# Substitutions in a minibinder against the ARID domain of human ARID1B

Target, the ARID domain of human AT-rich interactive domain-containing protein 1B: EPERKLWVDRYLTFMEERGSPVSSLPAVGKKPLDLFRLYVCVKEIGGLAQVNKNKKWRELATNLNVGTSSSAASSLKKQYIQYLFAFECKIE

Starting minibinder, 90 residues: SWYLRRFRRLLKRLVEAPSPRGLERVSRVARKAAREAPRQFLRDFRRFMRALREVMREIAGFPEERRLKLEIYVEHLMIEAEVFRRRLLN

The site was largely helical. Binder helix 4 lay across the hydrophobic target residues L48, A49, I81 and F85 and the more polar K77, K78 and Q82. Binder helix 2 also touched target F85, while binder E24, S27, R31 and E80 surrounded target R18. All structures and effects on binding described here were computed, not measured.

## 1. Positions 3 and 23

Following substitution of Y to H at position 3 and L to W at position 23, the target was predicted to be bound better than by the starting design. Binder position 3 made no steady target contact in either form. On helix 2, L23 had touched only target F85, whereas W23 also reached A86 and C89. The broad indole plausibly covered more nonpolar surface, although the substitutions were not tested separately. Both were kept, and this mutant became the working design.

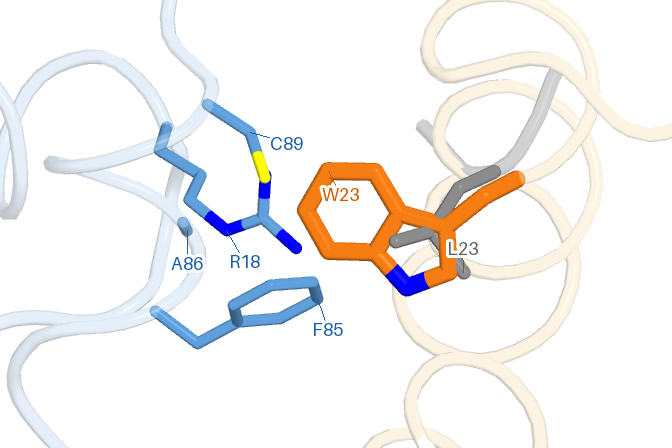
L to W at position 23, with the old side chain gray, the new one orange, and target R18, F85, A86 and C89 blue. The close-ups each come from a single predicted structure, whose polar contacts are dashed; the text counts only contacts that most of the models share.

## 2. Positions 23 and 79

The mutant with W to Y at position 23 and I to T at position 79 was predicted to bind far worse than the working design. Binder I79 had rested against target K78, I81 and Q82. Both replacements were smaller and more polar, but the mutant could not be placed reliably, so its contacts offered no explanation.

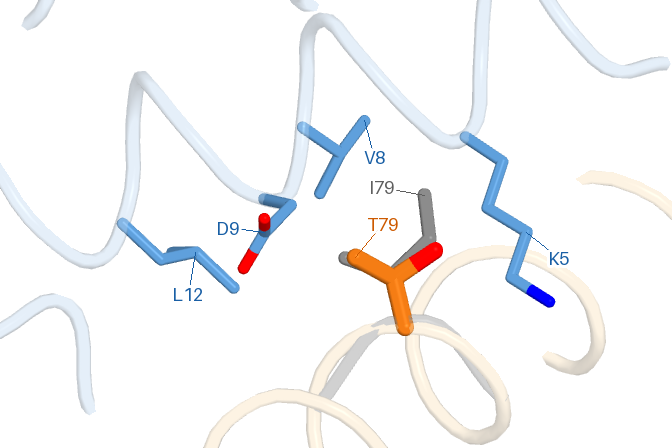
I to T at position 79, with the old binder overlaid on the new pose near target K5, V8, D9 and L12.

## 3. Positions 23 and 27

Substituting W to V at position 23 and S to K at position 27 greatly destabilized the modelled complex. No dependable pose emerged. Valine presumably could not span the surface covered by tryptophan, and lysine would have put a positive charge where binder S27 had hydrogen-bonded to target R18.

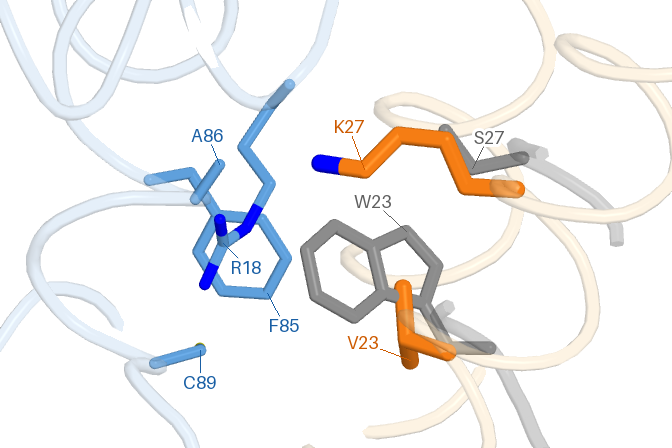
W to V at position 23 and S to K at position 27, with target R18, F85, A86 and C89.

## 4. Positions 23 and 72

In brief, the prediction for W to L at position 23 with I to V at position 72 was far worse. Binder L23 kept target F85 but lost A86 and C89, while V72 kept target L48 and F85 but lost A49. New contacts elsewhere, including a hydrogen bond from binder H76 to the backbone of target I81, apparently did not offset the reduced packing.

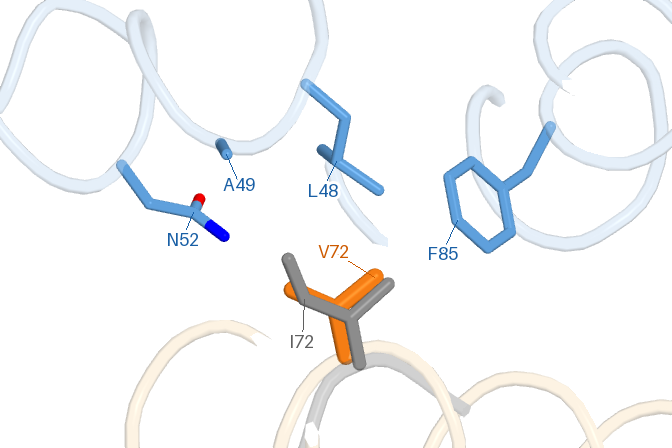
I to V at position 72, with target L48, A49, N52 and F85.

## 5. Positions 23 and 72

After substitution of W to L at position 23 and I to A at position 72, the target was expected to be bound about as well as before. The pose shifted: binder L23 moved to target I91, binder E24 and R28 reached target E92, and binder R31 left target R18. This rearrangement may explain why alanine fared better than valine in the same background. The working design was retained.

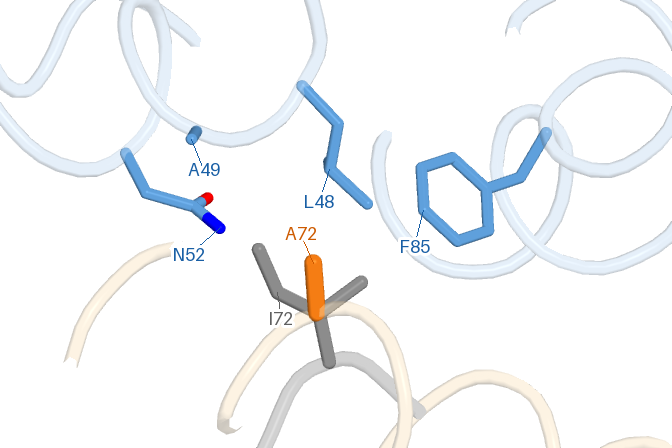
I to A at position 72, with target L48, A49, N52 and F85.

## 6. Position 83

The mutant with V to H at position 83 was predicted to bind worse. Binder V83 had packed against target Q82, and histidine formed a hydrogen bond to it instead. Such bonds compete with water, so this one may have been worth less than the packing it replaced.

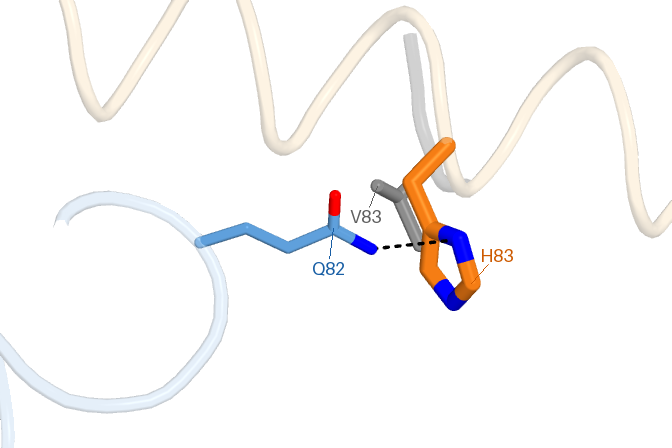
V to H at position 83, with target Q82.

## 7. Positions 31 and 75

Together, R to D at position 31 and E to Y at position 75 severely destabilized the computed complex. Binder R31 had contacted target R18 and hydrogen-bonded to its backbone, despite their like charges, and binder E75 had formed a salt bridge with target K77. Losing either interaction could have mattered, but the new pose was too uncertain to interpret.

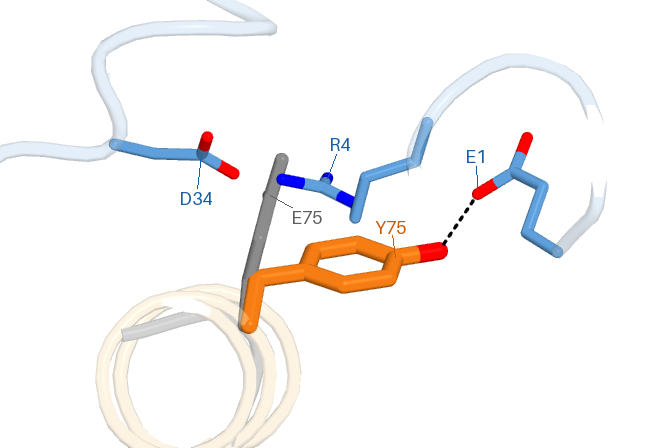
E to Y at position 75, with the old binder overlaid on the new pose near target E1, R4 and D34.

## 8. Positions 27 and 76

For S to Y at position 27 with H to N at position 76, the computed verdict was far worse. Binder S27 had hydrogen-bonded to target R18, and binder H76 had lain against target I81 and F85. Tyrosine may have crowded the arginine, but without a credible pose this remained conjecture.

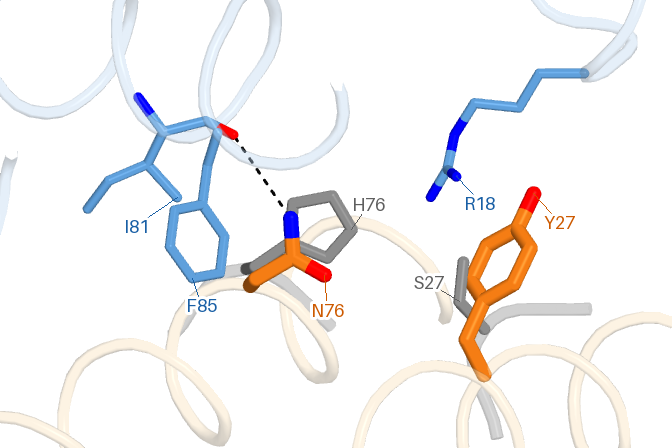
S to Y at position 27 and H to N at position 76, with target R18, I81 and F85.

## 9. Position 79

Following substitution of I to W at position 79, predicted binding was far weaker. Tryptophan hydrogen-bonded to target Q82 but gave up isoleucine's contacts with target K78 and I81. Binder E75 also lost its salt bridge to target K77, suggesting that the large ring disturbed the seating of helix 4.

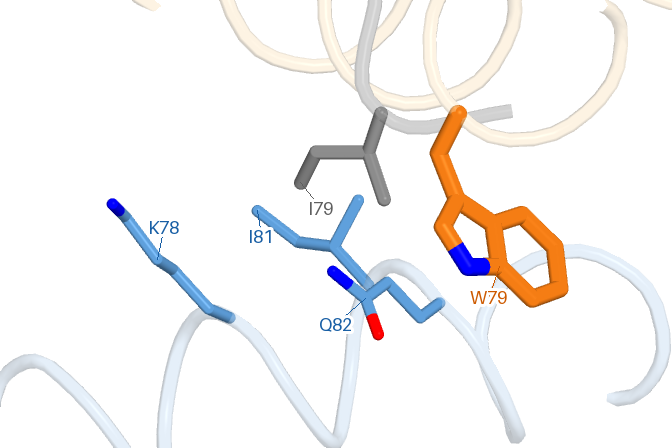
I to W at position 79, with target K78, I81 and Q82.

## 10. Positions 31 and 72

The mutant with R to D at position 31 and I to F at position 72 was expected to bind far worse. Its placement on the target was unresolved. Aspartate lacked arginine's reach towards target R18, and phenylalanine may have been too bulky beside target L48, A49 and F85, but these possibilities could not be separated.

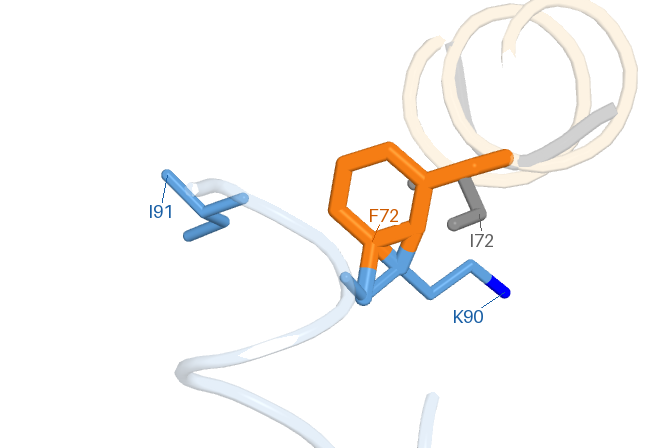
I to F at position 72, with the old binder overlaid on the new pose near target K90 and I91.

## 11. Position 76

Substituting H to A at position 76 stabilized the modelled complex. Histidine had touched target I81 and F85, whereas alanine touched only F85; elsewhere, binder P20 gained contact with target C89. A small, helix-favoring residue probably suited this hydrophobic surface better than a polar ring. The substitution entered the working design.

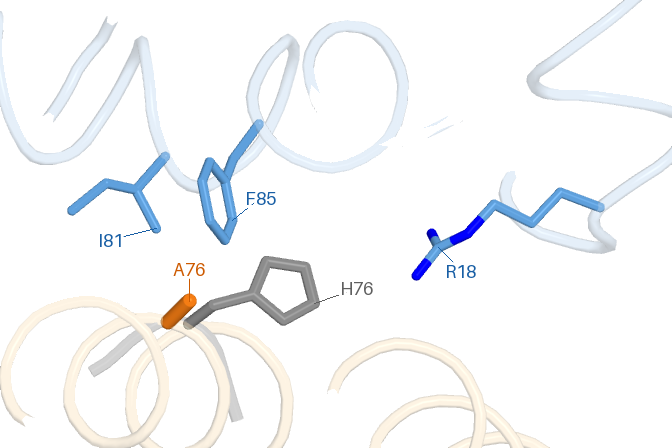
H to A at position 76, with target R18, I81 and F85.

## 12. Positions 56 and 72

In a word, the predicted effect of M to R at position 56 with I to A at position 72 was neutral. Binder position 56, on helix 3, had no lasting target contact. Binder A72 kept target L48 and A49 but lost F85, and binder E80 lost its salt bridge to target R18. Gains such as binder L68 meeting target K53 may have compensated. Neither substitution was adopted from this mutant.

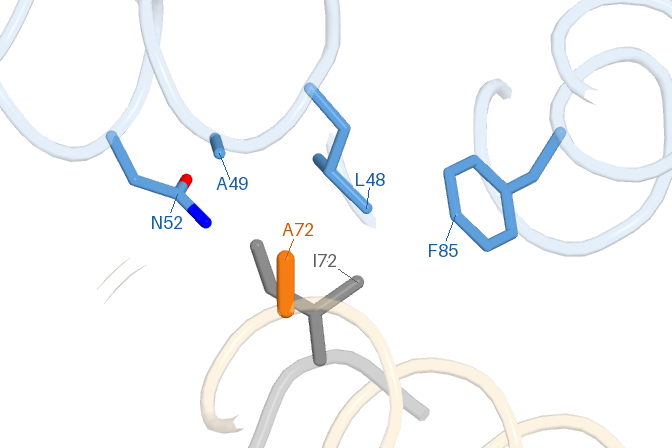
I to A at position 72, with target L48, A49, N52 and F85.

## 13. Positions 24 and 31

With E to D at position 24 and R to E at position 31, the target was predicted to be bound far less well. Binder D24 preserved the salt bridge to target R18, but E31 made no persistent contact. The pose shifted, and binder W23 left target F85 and A86. Offering the target arginine another negative charge thus produced no new pairing.

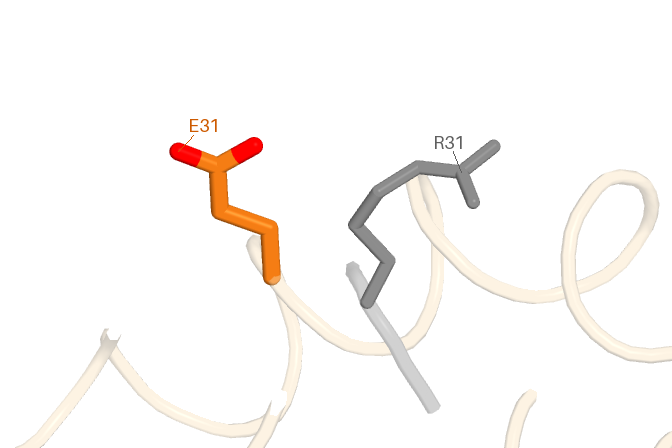
R to E at position 31, with the old binder overlaid on the new pose and no target residue near enough to draw.

## 14. Position 72

The mutant carrying only I to A at position 72 was predicted to bind about as well as the working design, which was kept. Alanine again held target L48 and A49 without F85, while binder L68 reached target K53. Isoleucine's extra bulk therefore appeared dispensable.

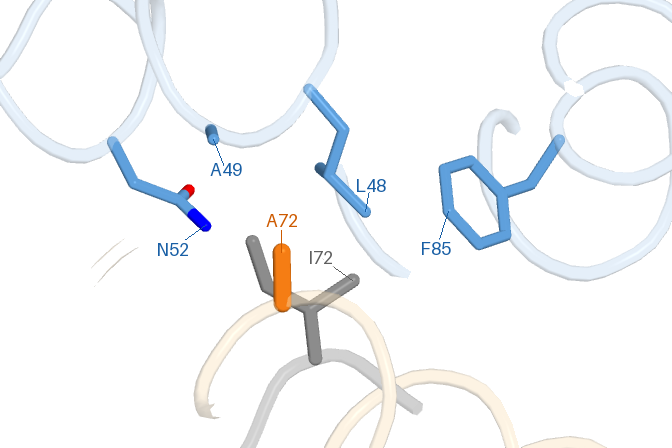
I to A at position 72, with target L48, A49, N52 and F85.

## 15. Positions 23 and 68

Combining W to F at position 23 with L to V at position 68 destabilized the computed complex. Binder F23 retained target F85 but lost A86, and position 68 had no steady target contact before or after. The smaller ring was the likelier cause, although it was not tested alone.

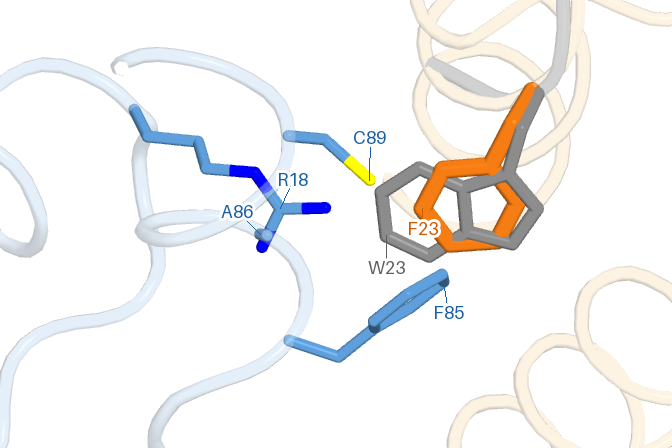
W to F at position 23, with target R18, F85, A86 and C89.

## 16. Positions 75 and 83

Put briefly, the prediction for E to Y at position 75 with V to M at position 83 was far worse. Tyrosine still touched target I81 but could not form the salt bridge to K77, and methionine only grazed target Q82. New salt bridges from binder R28 and R31 to target E92 apparently did not make up the difference.

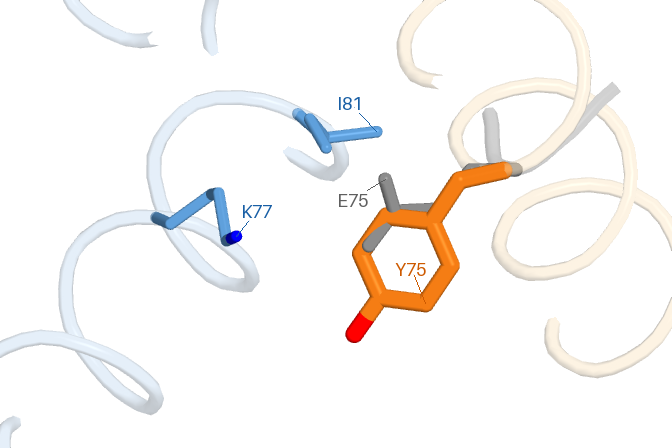
E to Y at position 75, with target K77 and I81.

## 17. Position 23

Following substitution of W to Y at position 23, the target was expected to be bound less well. Tryptophan had covered target F85 and A86, whereas tyrosine met F85 and C89. This single substitution suggested that an aromatic ring was not enough, and that the larger, less polar indole fitted the patch better.

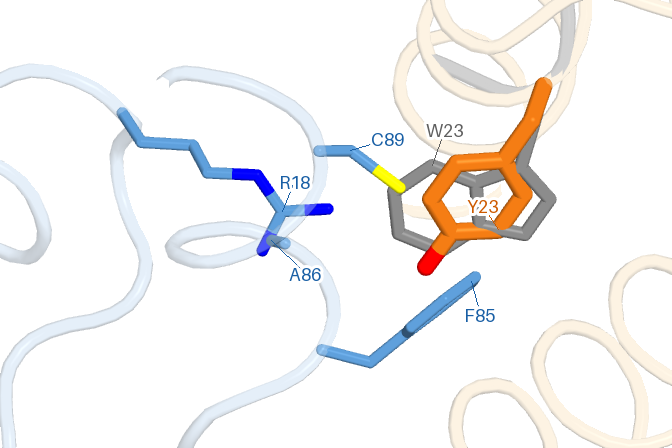
W to Y at position 23, with target R18, F85, A86 and C89.

## 18. Positions 47 and 72

The mutant with R to G at position 47 and I to V at position 72 was predicted to bind worse. The contacts explained little: valine retained target L48, A49 and F85, and binder position 47 stayed outside the interface. Glycine may have weakened helix 3, and valine also favors helices less than alanine does.

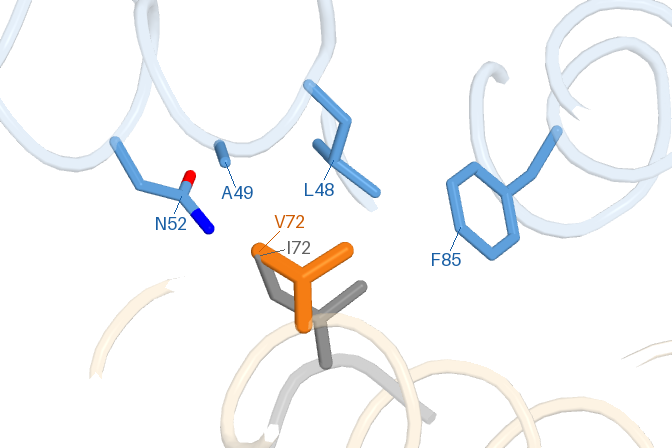
I to V at position 72, with target L48, A49, N52 and F85.

## 19. Positions 68 and 72

Substituting L to V at position 68 and I to A at position 72 slightly stabilized the modelled complex. Binder L68 had made no steady contact, but V68 settled against target A49 and K53. Binder A72 kept target L48 and A49, and binder A76 gained target I81, although R31 lost its hydrogen bond to the target backbone. Because A72 alone had been neutral, V68 probably supplied the small gain, perhaps only with alanine nearby. Both substitutions were kept.

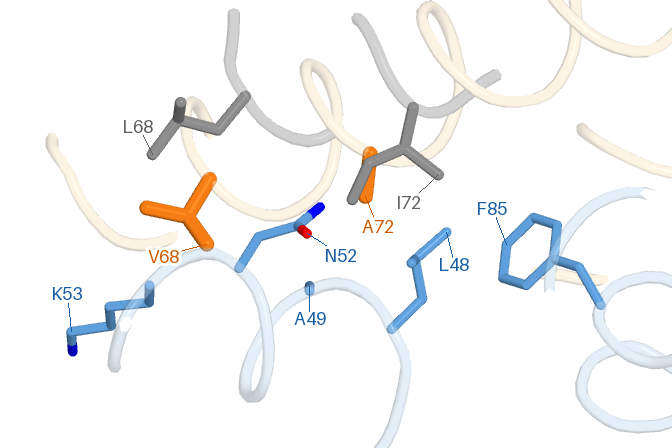
L to V at position 68 and I to A at position 72, with target L48, A49, N52, K53 and F85.

## The resulting design and the target's preferences

Mutant 19 was the best design and was predicted to bind far better than the starting sequence. Its new residues were H3, W23, V68, A72 and A76.

Final sequence: SWHLRRFRRLLKRLVEAPSPRGWERVSRVARKAAREAPRQFLRDFRRFMRALREVMREIAGFPEERRVKLEAYVEALMIEAEVFRRRLLN

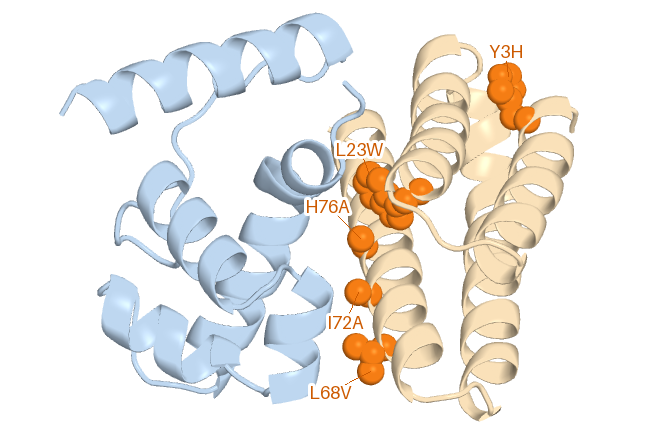
The final complex, with the target pale blue, the binder pale orange, and side chains that differ from the start as orange spheres.

On binder helix 2, the predictions favored tryptophan at position 23, covering target F85, A86 and C89. On helix 4, they favored compact nonpolar residues: alanine at 76 against target I81 and F85, isoleucine at 79 against target K78 and I81, and valine at 83 against target Q82. Position 72 accepted isoleucine or alanine beside target L48 and A49, with a slight advantage for alanine paired with valine at 68. Around this core, the best design retained binder E24, S27, R31 and E80 at target R18, and binder E75 at target K77, although none of these was varied alone.

The predictions disfavored tyrosine at binder position 23, histidine at 76 or 83, and tryptophan at 79. On the less direct evidence of paired substitutions, they also argued against acidic residues at 31, large residues at 27, valine or phenylalanine at 72, and replacing the glutamate at 75 with tyrosine.